# Minibinder design against a DUF559 domain-containing protein

The target is a DUF559 domain-containing protein from Micrococcaceae, and the sequence used here may be a single domain of it.

Target sequence: MTGHRLDVSDGDVVEFDGVAVTAVSRTWLDLATVLPLEDLIVAGDQIVSEHVRSFGPPTTAMVPRHELSAFVATHGRSWGIQKARLALDRLRVGVDSPPETLVRLTLEDAGLPEFAVNYPLRDRHGSIVAWTDLGCEAFQTCIEYDGEHHLTPEQQARDMARDAKVAEVGWAQVKLNRLDLQEGGWRIVAKVRKTLLRQGWRQGIPELLRSSGGLPRREPA

Starting binder, 64 residues: MRRVSAEEVIAEFRRNPYDNFIRALYPIFAGMMSEEDARRVAEELSRSEEPWIRRVGRAVLRRR

Backbone model:
């Protein structure tokens, strides 16, 4: 249940679940007037995020992506609408955390192949053996974002076990941390590009021109 | 228009920041808070442990 605590009876403001969805969509559109594009996409990915996993609580979206899309389509005269449309096109359902969005956007802006969010790796029998933050099936490449952690022995053992499972299904894994996000994410691009080349991806296919991460439209820093 | 207090909104935000950050902002953009209360909510967001929520809070503070 969302929004019932804020009993607001004026305008399109919340008294029921459907009104709570509208209030979230309106606020996201309003944020387009104050946030740079990347932060608006981060917020949008969190708003539309939903997934089910083998363990841990399932998540449901605050607003389903198709409902957010419909809301934007009917508000074409709002301030910030151009930025909101750009952000909407780049949202992905299933993101667990903002750094995963930032990694994905960095790859898209560099013209690398698209990585699906929250991607399950499967063995030859179709059973899920691992969940990855980002996965590119075309080149059997996945990405794990792990914040700046000092690994305990238990964490290191879990990492090694997961690495073995990824390798067993023939996938290459790129591990990233917060330092990789610095300076415009050039280390991310370098690491992922290198792995993709080993996995058979070849420069010369204009992935940049086909994907939402096409020609760079990022605001200068 | 009904006014919403900063205390109500901050309490909800603290219970579940990811689910409630956007709901904390809606009364501000809808004009349902005094400027003082709106500033207090945005300041709370700007102190979040989540860097992106902090940036949202700071952006809202600058607008005001």
């Amino acid at each position: 249940m969302t929004g019932h605590r804020l009993d607001v009876s004026d305008g399109d403001v919340v008294e029921f679940d459907g009104v709570a969805v509208t209030a979230v969509s309106r606020t996201w559109l309003d944020l387009a007037t104050v946030l740079p594009l990347e932060d608006l996409i981060v917020a949008g990915d969190q708003i539309v995020s939903e997934h089910v996993r083998s363990f841990g609580p399932p998540t449901t979206a605050m607003v389903p992506r198709h409902e957010l899309s419909a809301f934007v389509a009917t508000h074409g005269r709002s301030w910030g609408i151009q930025k909101a449309r750009l952000a909407l096109d780049r949202l992905r359902v299933g993101v667990d955390s903002p750094p995963e969005t930032l990694v994905r956007l960095t790859l898209e802006d560099a013209g690398l192949p698209e990585f699906a969010v929250n991607y399950p790796l499967r063995d030859r029998h179709g059973s899920i053996v691992a969940w990855t933050d980002l996965g590119c099936e075309a080149f059997q490449t996945c990405i794990e974002y792990d914040g700046e952690h000092h690994l305990t022995p238990e964490q290191q053992a879990r990492d090694m076990a997961r690495d073995a499972k990824v390798a067993e299904v023939g996938w290459a894994q790129v591990k990233l941390n917060r330092l990789d996000l610095q300076e415009g994410g050039w280390r991310i691009v370098a690491k992922v590009r290198k792995t993709l080349l080993r996995q058979g991806w070849r420069q010369g296919i204009p992935e940049l021109l086909r994907s939402s991460g096409g020609l760079p439209r990022r605001e200068p820093a | 228009m009904r006014r919403v207090s900063a205390e109500e909104v901050i309490a909800e935000f603290r219970r579940n920041p990811y689910d409630n950050f956007i709901r904390a902002l809606y009364p501000i953009f809808a004009g349902m808070m005094s400027e003082e209360d709106a500033r207090r909510v945005a300041e709370e967001l700007s102190r979040s442990e989540e860097p992106w929520i902090r940036r949202v809070g700071r952006a809202v503070l600058r607008r005001r």

The site is a largely helical, hydrophobic surface that includes target Val24, Leu31, Val34 and Ile47, with acidic Asp30 and Asp39 alongside. The binder meets it mainly through helices 2 and 4. All structures and binding changes here are computed, and none is confirmed by measurement.

Each design is built on and compared with the reference, the best design so far, which is initially the starting binder.

## 1. Phenylalanine in place of Leu25

Predicted binding with phenylalanine in place of Leu25 is worse than that of the reference. The helix 2 leucine packs against target Leu31, whereas the ring only grazes Leu31 and Thr27. The binder shifts, bringing its Arg23 against target Phe16. A flat, rigid ring may fit here less well than a branched chain, and Leu25 stays.

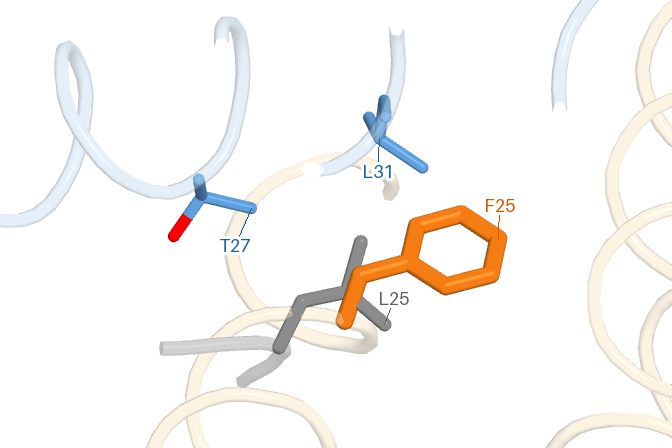
Phenylalanine (new side chain, orange) in place of Leu25 (old side chain, gray), with target Thr27 and Leu31 (blue). In every panel, a dashed line is a polar contact in that particular model; the text counts only contacts that most of the models share.

## 2. Asparagine in place of Ile22, methionine in place of Phe29

It would seem that asparagine in place of Ile22, with methionine in place of Phe29, leaves predicted affinity far lower. In the reference, Ile22 sits against target Val24, Thr27, Ile47 and Met62, and Phe29 covers target Thr27, Asp30 and Leu31. The variant has no reliable placement. A polar amide in a greasy patch and a lost ring could each be costly, but their effects cannot be separated. Both changes are dropped.

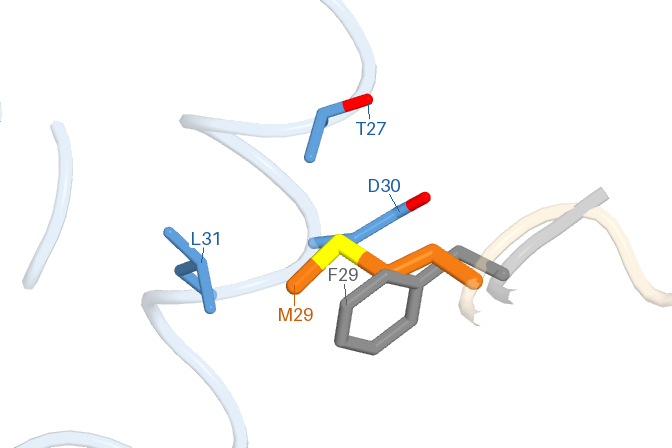
Methionine in place of Phe29, overlaid on the earlier pose, with target Thr27, Asp30 and Leu31.

## 3. Glutamate in place of Asp19

With glutamate in place of Asp19, computed affinity is similar to the reference's. Either acid on helix 2 only brushes target Met62, so a longer chain with the same charge appears to add nothing. The reference keeps Asp19.

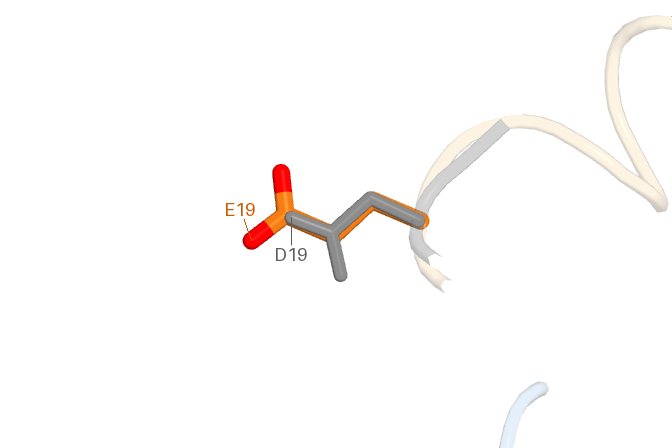
Glutamate in place of Asp19, with the old binder overlaid on the new pose and no target residue near enough to draw.

## 4. Lysine in place of Arg2

The variant with lysine in place of Arg2 is predicted to bind about as strongly as the reference. This loop arginine hydrogen-bonds to the backbone of target Asp7, while lysine finds no lasting partner. The binder moves, and its Arg63 gains a hydrogen bond to target Thr33. The original bond may be dispensable or offset by the new one. The change is not kept.

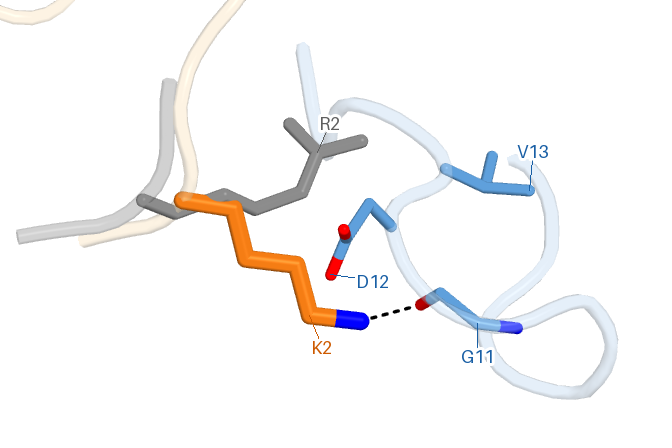
Lysine in place of Arg2, with the old binder overlaid on the new pose, near target Gly11, Asp12 and Val13.

## 5. Glycine in place of Trp52

Versus the reference, the design with glycine in place of Trp52 is expected to bind far worse. The helix 4 tryptophan rests on target Val42 and Pro98, and without it the binder has no dependable pose. Glycine removes a broad nonpolar surface and may also loosen the helix. Trp52 is retained.

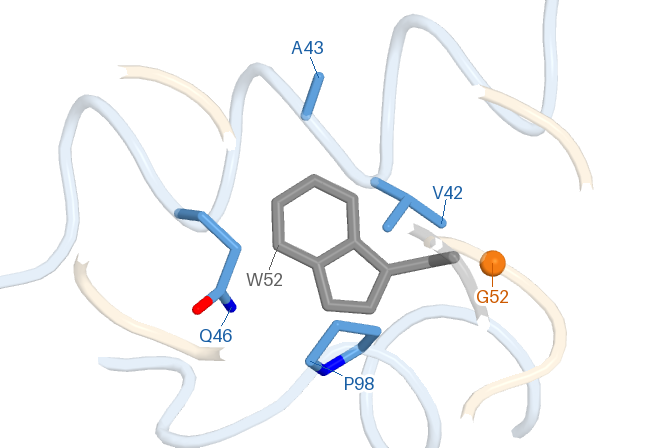
Glycine in place of Trp52, with target Val42, Ala43, Gln46 and Pro98.

## 6. Tyrosine in place of Met1, lysine in place of Arg2

Per the model, tyrosine in place of Met1 plus lysine in place of Arg2 probably lowers affinity. Met1 has no stable target contact, Arg2 bonds to the backbone of target Asp7, and the variant cannot be placed with confidence. Lysine alone is neutral in design 4, which implicates tyrosine or the combination, though the contacts do not show why. Neither is adopted.

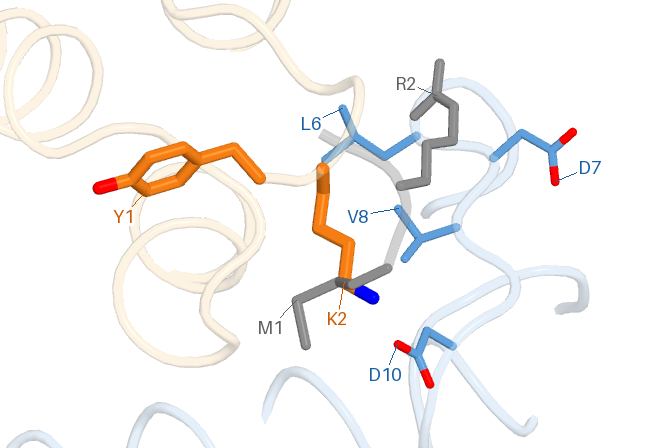
Tyrosine and lysine in place of Met1 and Arg2, overlaid on the earlier pose, with target Leu6, Asp7, Val8 and Asp10.

## 7. Aspartate in place of Arg23, glycine in place of Trp52

Modelled binding with aspartate in place of Arg23 and glycine in place of Trp52 is far worse than the reference's. Arg23 only skims target Met62, while Trp52 lies on target Val42 and Pro98. No trustworthy pose emerges. Glycine alone causes a large drop in design 5, so the effect of the charge reversal is unknown. The reference stands.

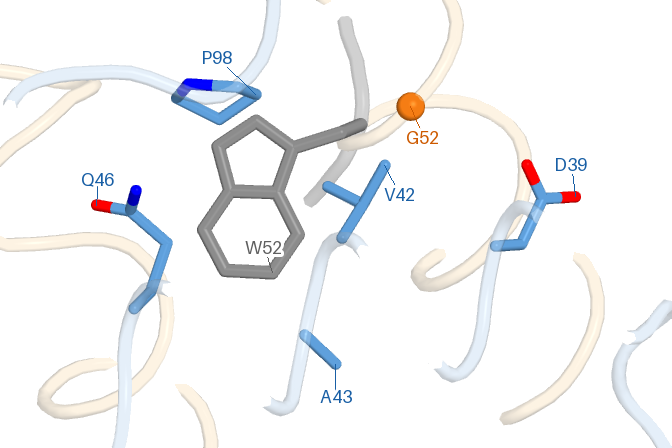
Glycine in place of Trp52, with target Asp39, Val42, Ala43, Gln46 and Pro98.

## 8. Leucine in place of Phe29, glutamate in place of Ala59

Leucine in place of Phe29, with glutamate in place of Ala59, appears to leave computed affinity much lower. The reference sets Phe29 over target Thr27, Asp30 and Leu31, and helix 4's Ala59 against target Val34. The variant's placement is uncertain. Leucine offers less surface than the ring, and glutamate brings bulk and charge to a nonpolar contact. Either could be responsible, and both are discarded.

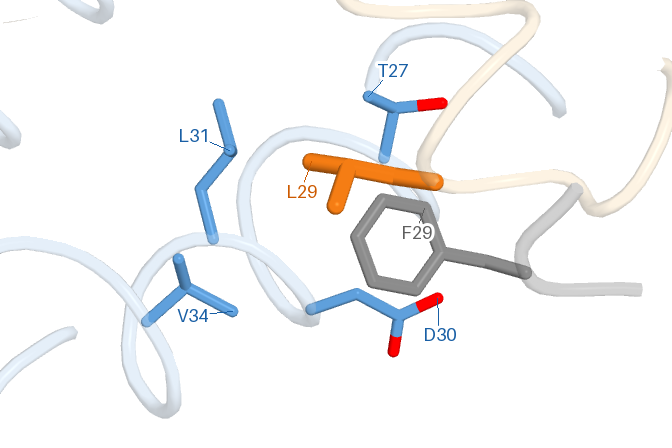
Leucine in place of Phe29, with target Thr27, Asp30, Leu31 and Val34.

## 9. Glycine in place of Arg23, methionine in place of Trp52

For glycine in place of Arg23 with methionine in place of Trp52, predicted affinity is far below the reference's. No reliable pose remains to show what becomes of Arg23's light touch on target Met62 or Trp52's packing on target Val42 and Pro98. Methionine may be too slender to replace the indole, or glycine may weaken helix 2. Neither is tested alone, and neither is kept.

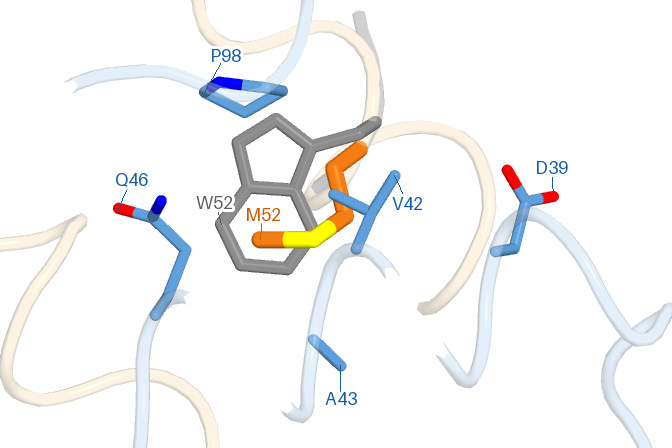
Methionine in place of Trp52, overlaid on the earlier pose, with target Asp39, Val42, Ala43, Gln46 and Pro98.

## 10. Tryptophan in place of Phe21

The variant with tryptophan in place of Phe21 is predicted to bind much more strongly than the reference. On helix 2, phenylalanine contacts target Ala43, while tryptophan also reaches target Ile47. The pose adjusts, and binder Ile22 picks up target Trp28. The larger ring plausibly fills hydrophobic space beside the small alanine. This design becomes the reference.

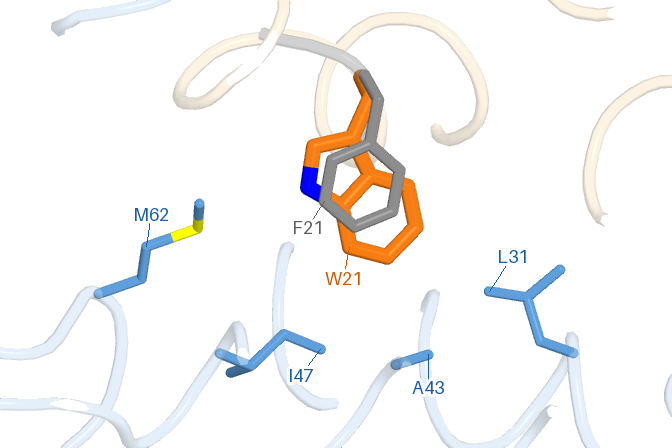
Tryptophan in place of Phe21, with target Leu31, Ala43, Ile47 and Met62.

## 11. Lysine in place of Glu12, tryptophan in place of Ile22

Versus the Trp21 reference, lysine in place of Glu12 with tryptophan in place of Ile22 gives about equal modelled binding. Helix 1's Glu12 leans on target Phe16, a contact lysine lacks. At position 22, tryptophan keeps target Val24 but trades Thr27, Trp28 and Ile47 for Ala23 and Met62.

As the binder shifts, its Leu25, Trp52 and Arg55 gain packing on target Thr27, Ala43 and Asp39, respectively. Its Trp21 loses target Ala43, and its Tyr26 loses target Leu6. Gains and losses may cancel, and the pair is not carried forward.

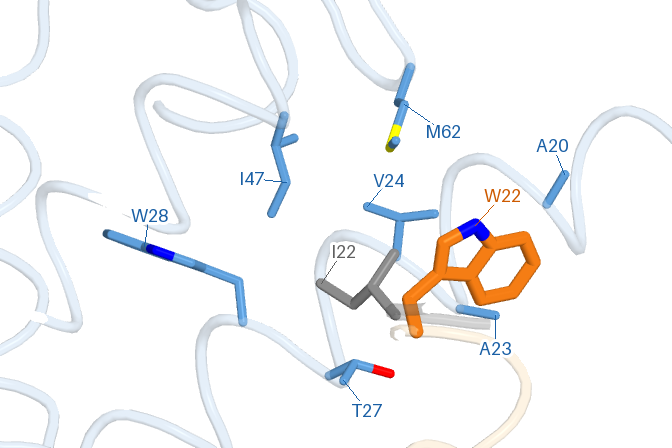
Tryptophan in place of Ile22, with target residues including Ala23, Val24, Thr27, Trp28, Ile47 and Met62.

## 12. Leucine in place of Met32

Per the model, leucine in place of Met32 probably does not alter affinity. The loop methionine touches target Leu6 and Val8, but leucine makes no persistent contact, and binder Tyr26 also loses target Leu6. These contacts seem to contribute little. Met32 stays.

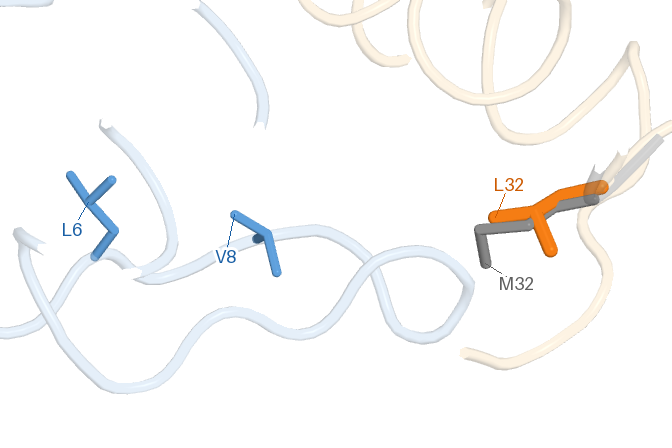
Leucine in place of Met32, with target Leu6 and Val8.

## 13. Leucine in place of Tyr26

Predicted binding with leucine in place of Tyr26 is far worse than the reference's. The helix 2 tyrosine spans target Leu6, Val8 and Ala23, while the leucine variant has no dependable pose. Leucine may lose the ring's contacts without fitting well elsewhere. The change is dropped.

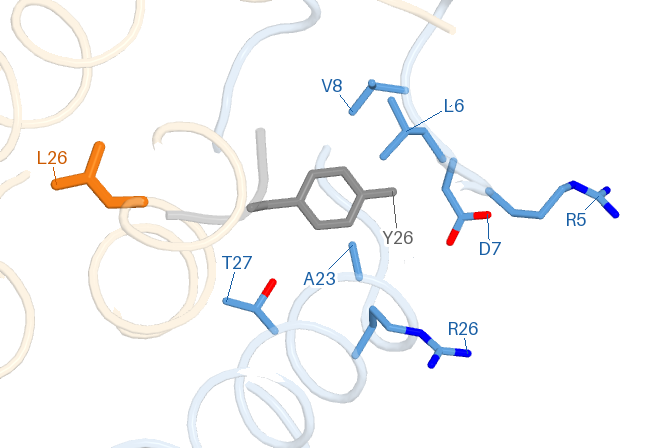
Leucine in place of Tyr26, overlaid on the earlier pose, with target residues including Leu6, Val8 and Ala23.

## 14. Lysine in place of Tyr26, asparagine in place of Ala30

It would seem that lysine in place of Tyr26, with asparagine in place of Ala30, leaves computed affinity much lower. In a shifted pose, lysine keeps target Ala23 but loses Leu6 and Val8. Asparagine gives up the alanine's contact with target Leu6. Both put polar groups at nonpolar contacts on helix 2, so either may contribute. The reference is unchanged.

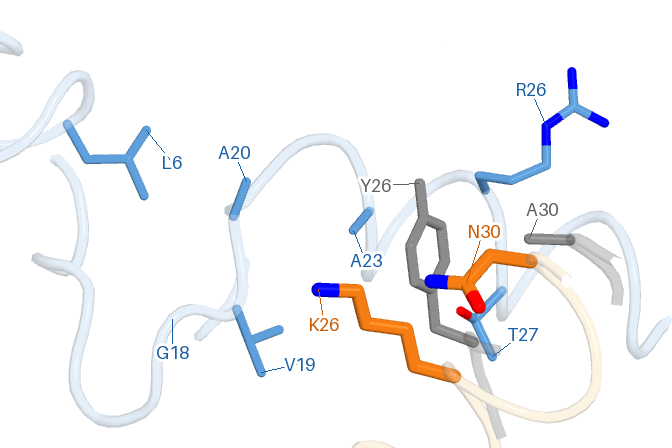
Lysine and asparagine in place of Tyr26 and Ala30, with target residues including Leu6, Ala23 and Thr27.

## 15. Valine in place of Tyr26, leucine in place of Arg64

With valine in place of Tyr26 and leucine in place of Arg64, predicted affinity is higher than the reference's. Valine gives up target Leu6 and Val8, keeps Ala23 and adds Val24. Neither residue at binder position 64 makes steady target contact.

The binder resettles: its Ile22 exchanges target Val24, Thr27 and Trp28 for Ala43 and Met62, and its Trp52 gains target Pro99. Compact valine may allow a fit that longer leucine and lysine do not, but it is never tested without Leu64, so neither change can take the credit. Both are carried forward.

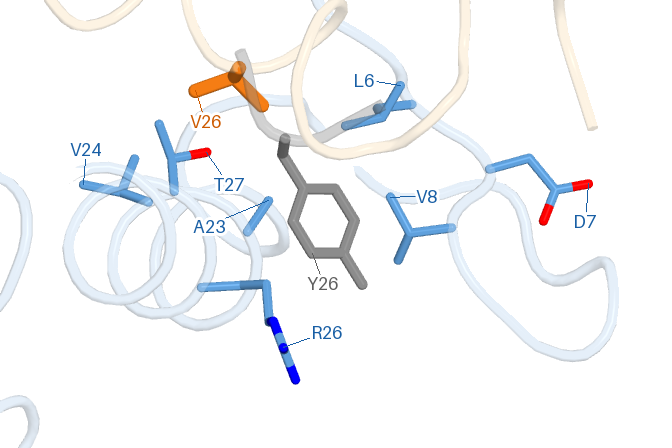
Valine in place of Tyr26, with target residues including Leu6, Val8, Ala23 and Val24.

## The final design

Design 15, carrying Trp21, Val26 and Leu64, is the best overall. It is predicted to bind far better than the start, with a confidently modelled interface.

Final sequence: MRRVSAEEVIAEFRRNPYDNWIRALVPIFAGMMSEEDARRVAEELSRSEEPWIRRVGRAVLRRL

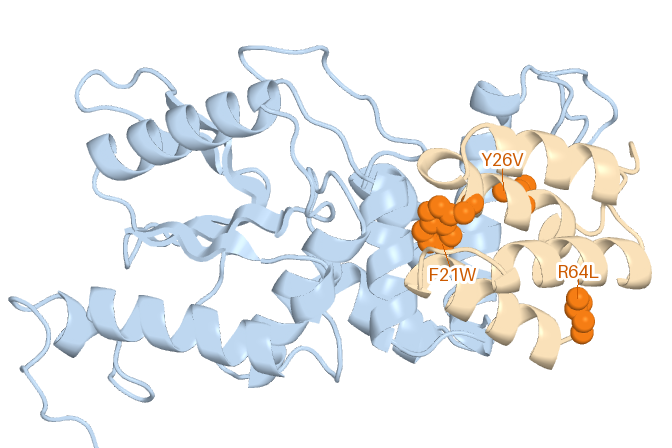
The final complex, with the target pale blue, the binder pale orange and the side chains that differ from the start as orange spheres.

## What this target wants from a binder

The predictions favor a hydrophobic face on binder helix 2. Position 21 prefers tryptophan to phenylalanine beside target Ala43, and position 25 prefers leucine to phenylalanine against target Leu31. Ile22 covers target Ala43, Gln46, Ile47 and Met62, while Phe29 covers target Thr27, Asp30 and Leu31, though neither is changed alone. Valine at 26, alongside Leu64, suits target Ala23 and Val24.

On helix 4, the predictions favor keeping Trp52, which ends up against target Pro98 and Pro99. Binder Val56 meets target Leu35, and binder Ala59 and Arg63 meet target Val34. Salt bridges join binder Arg55 to target Asp39 and binder Glu50 to target Arg178, but their value is untested.

The predictions argue against glycine at 52, leucine at 26 and phenylalanine at 25. Polar residues at binder positions 22, 26, 30 and 59 also look risky, although that evidence comes only from paired changes. Conservative changes at 2, 19 and 32 make little predicted difference.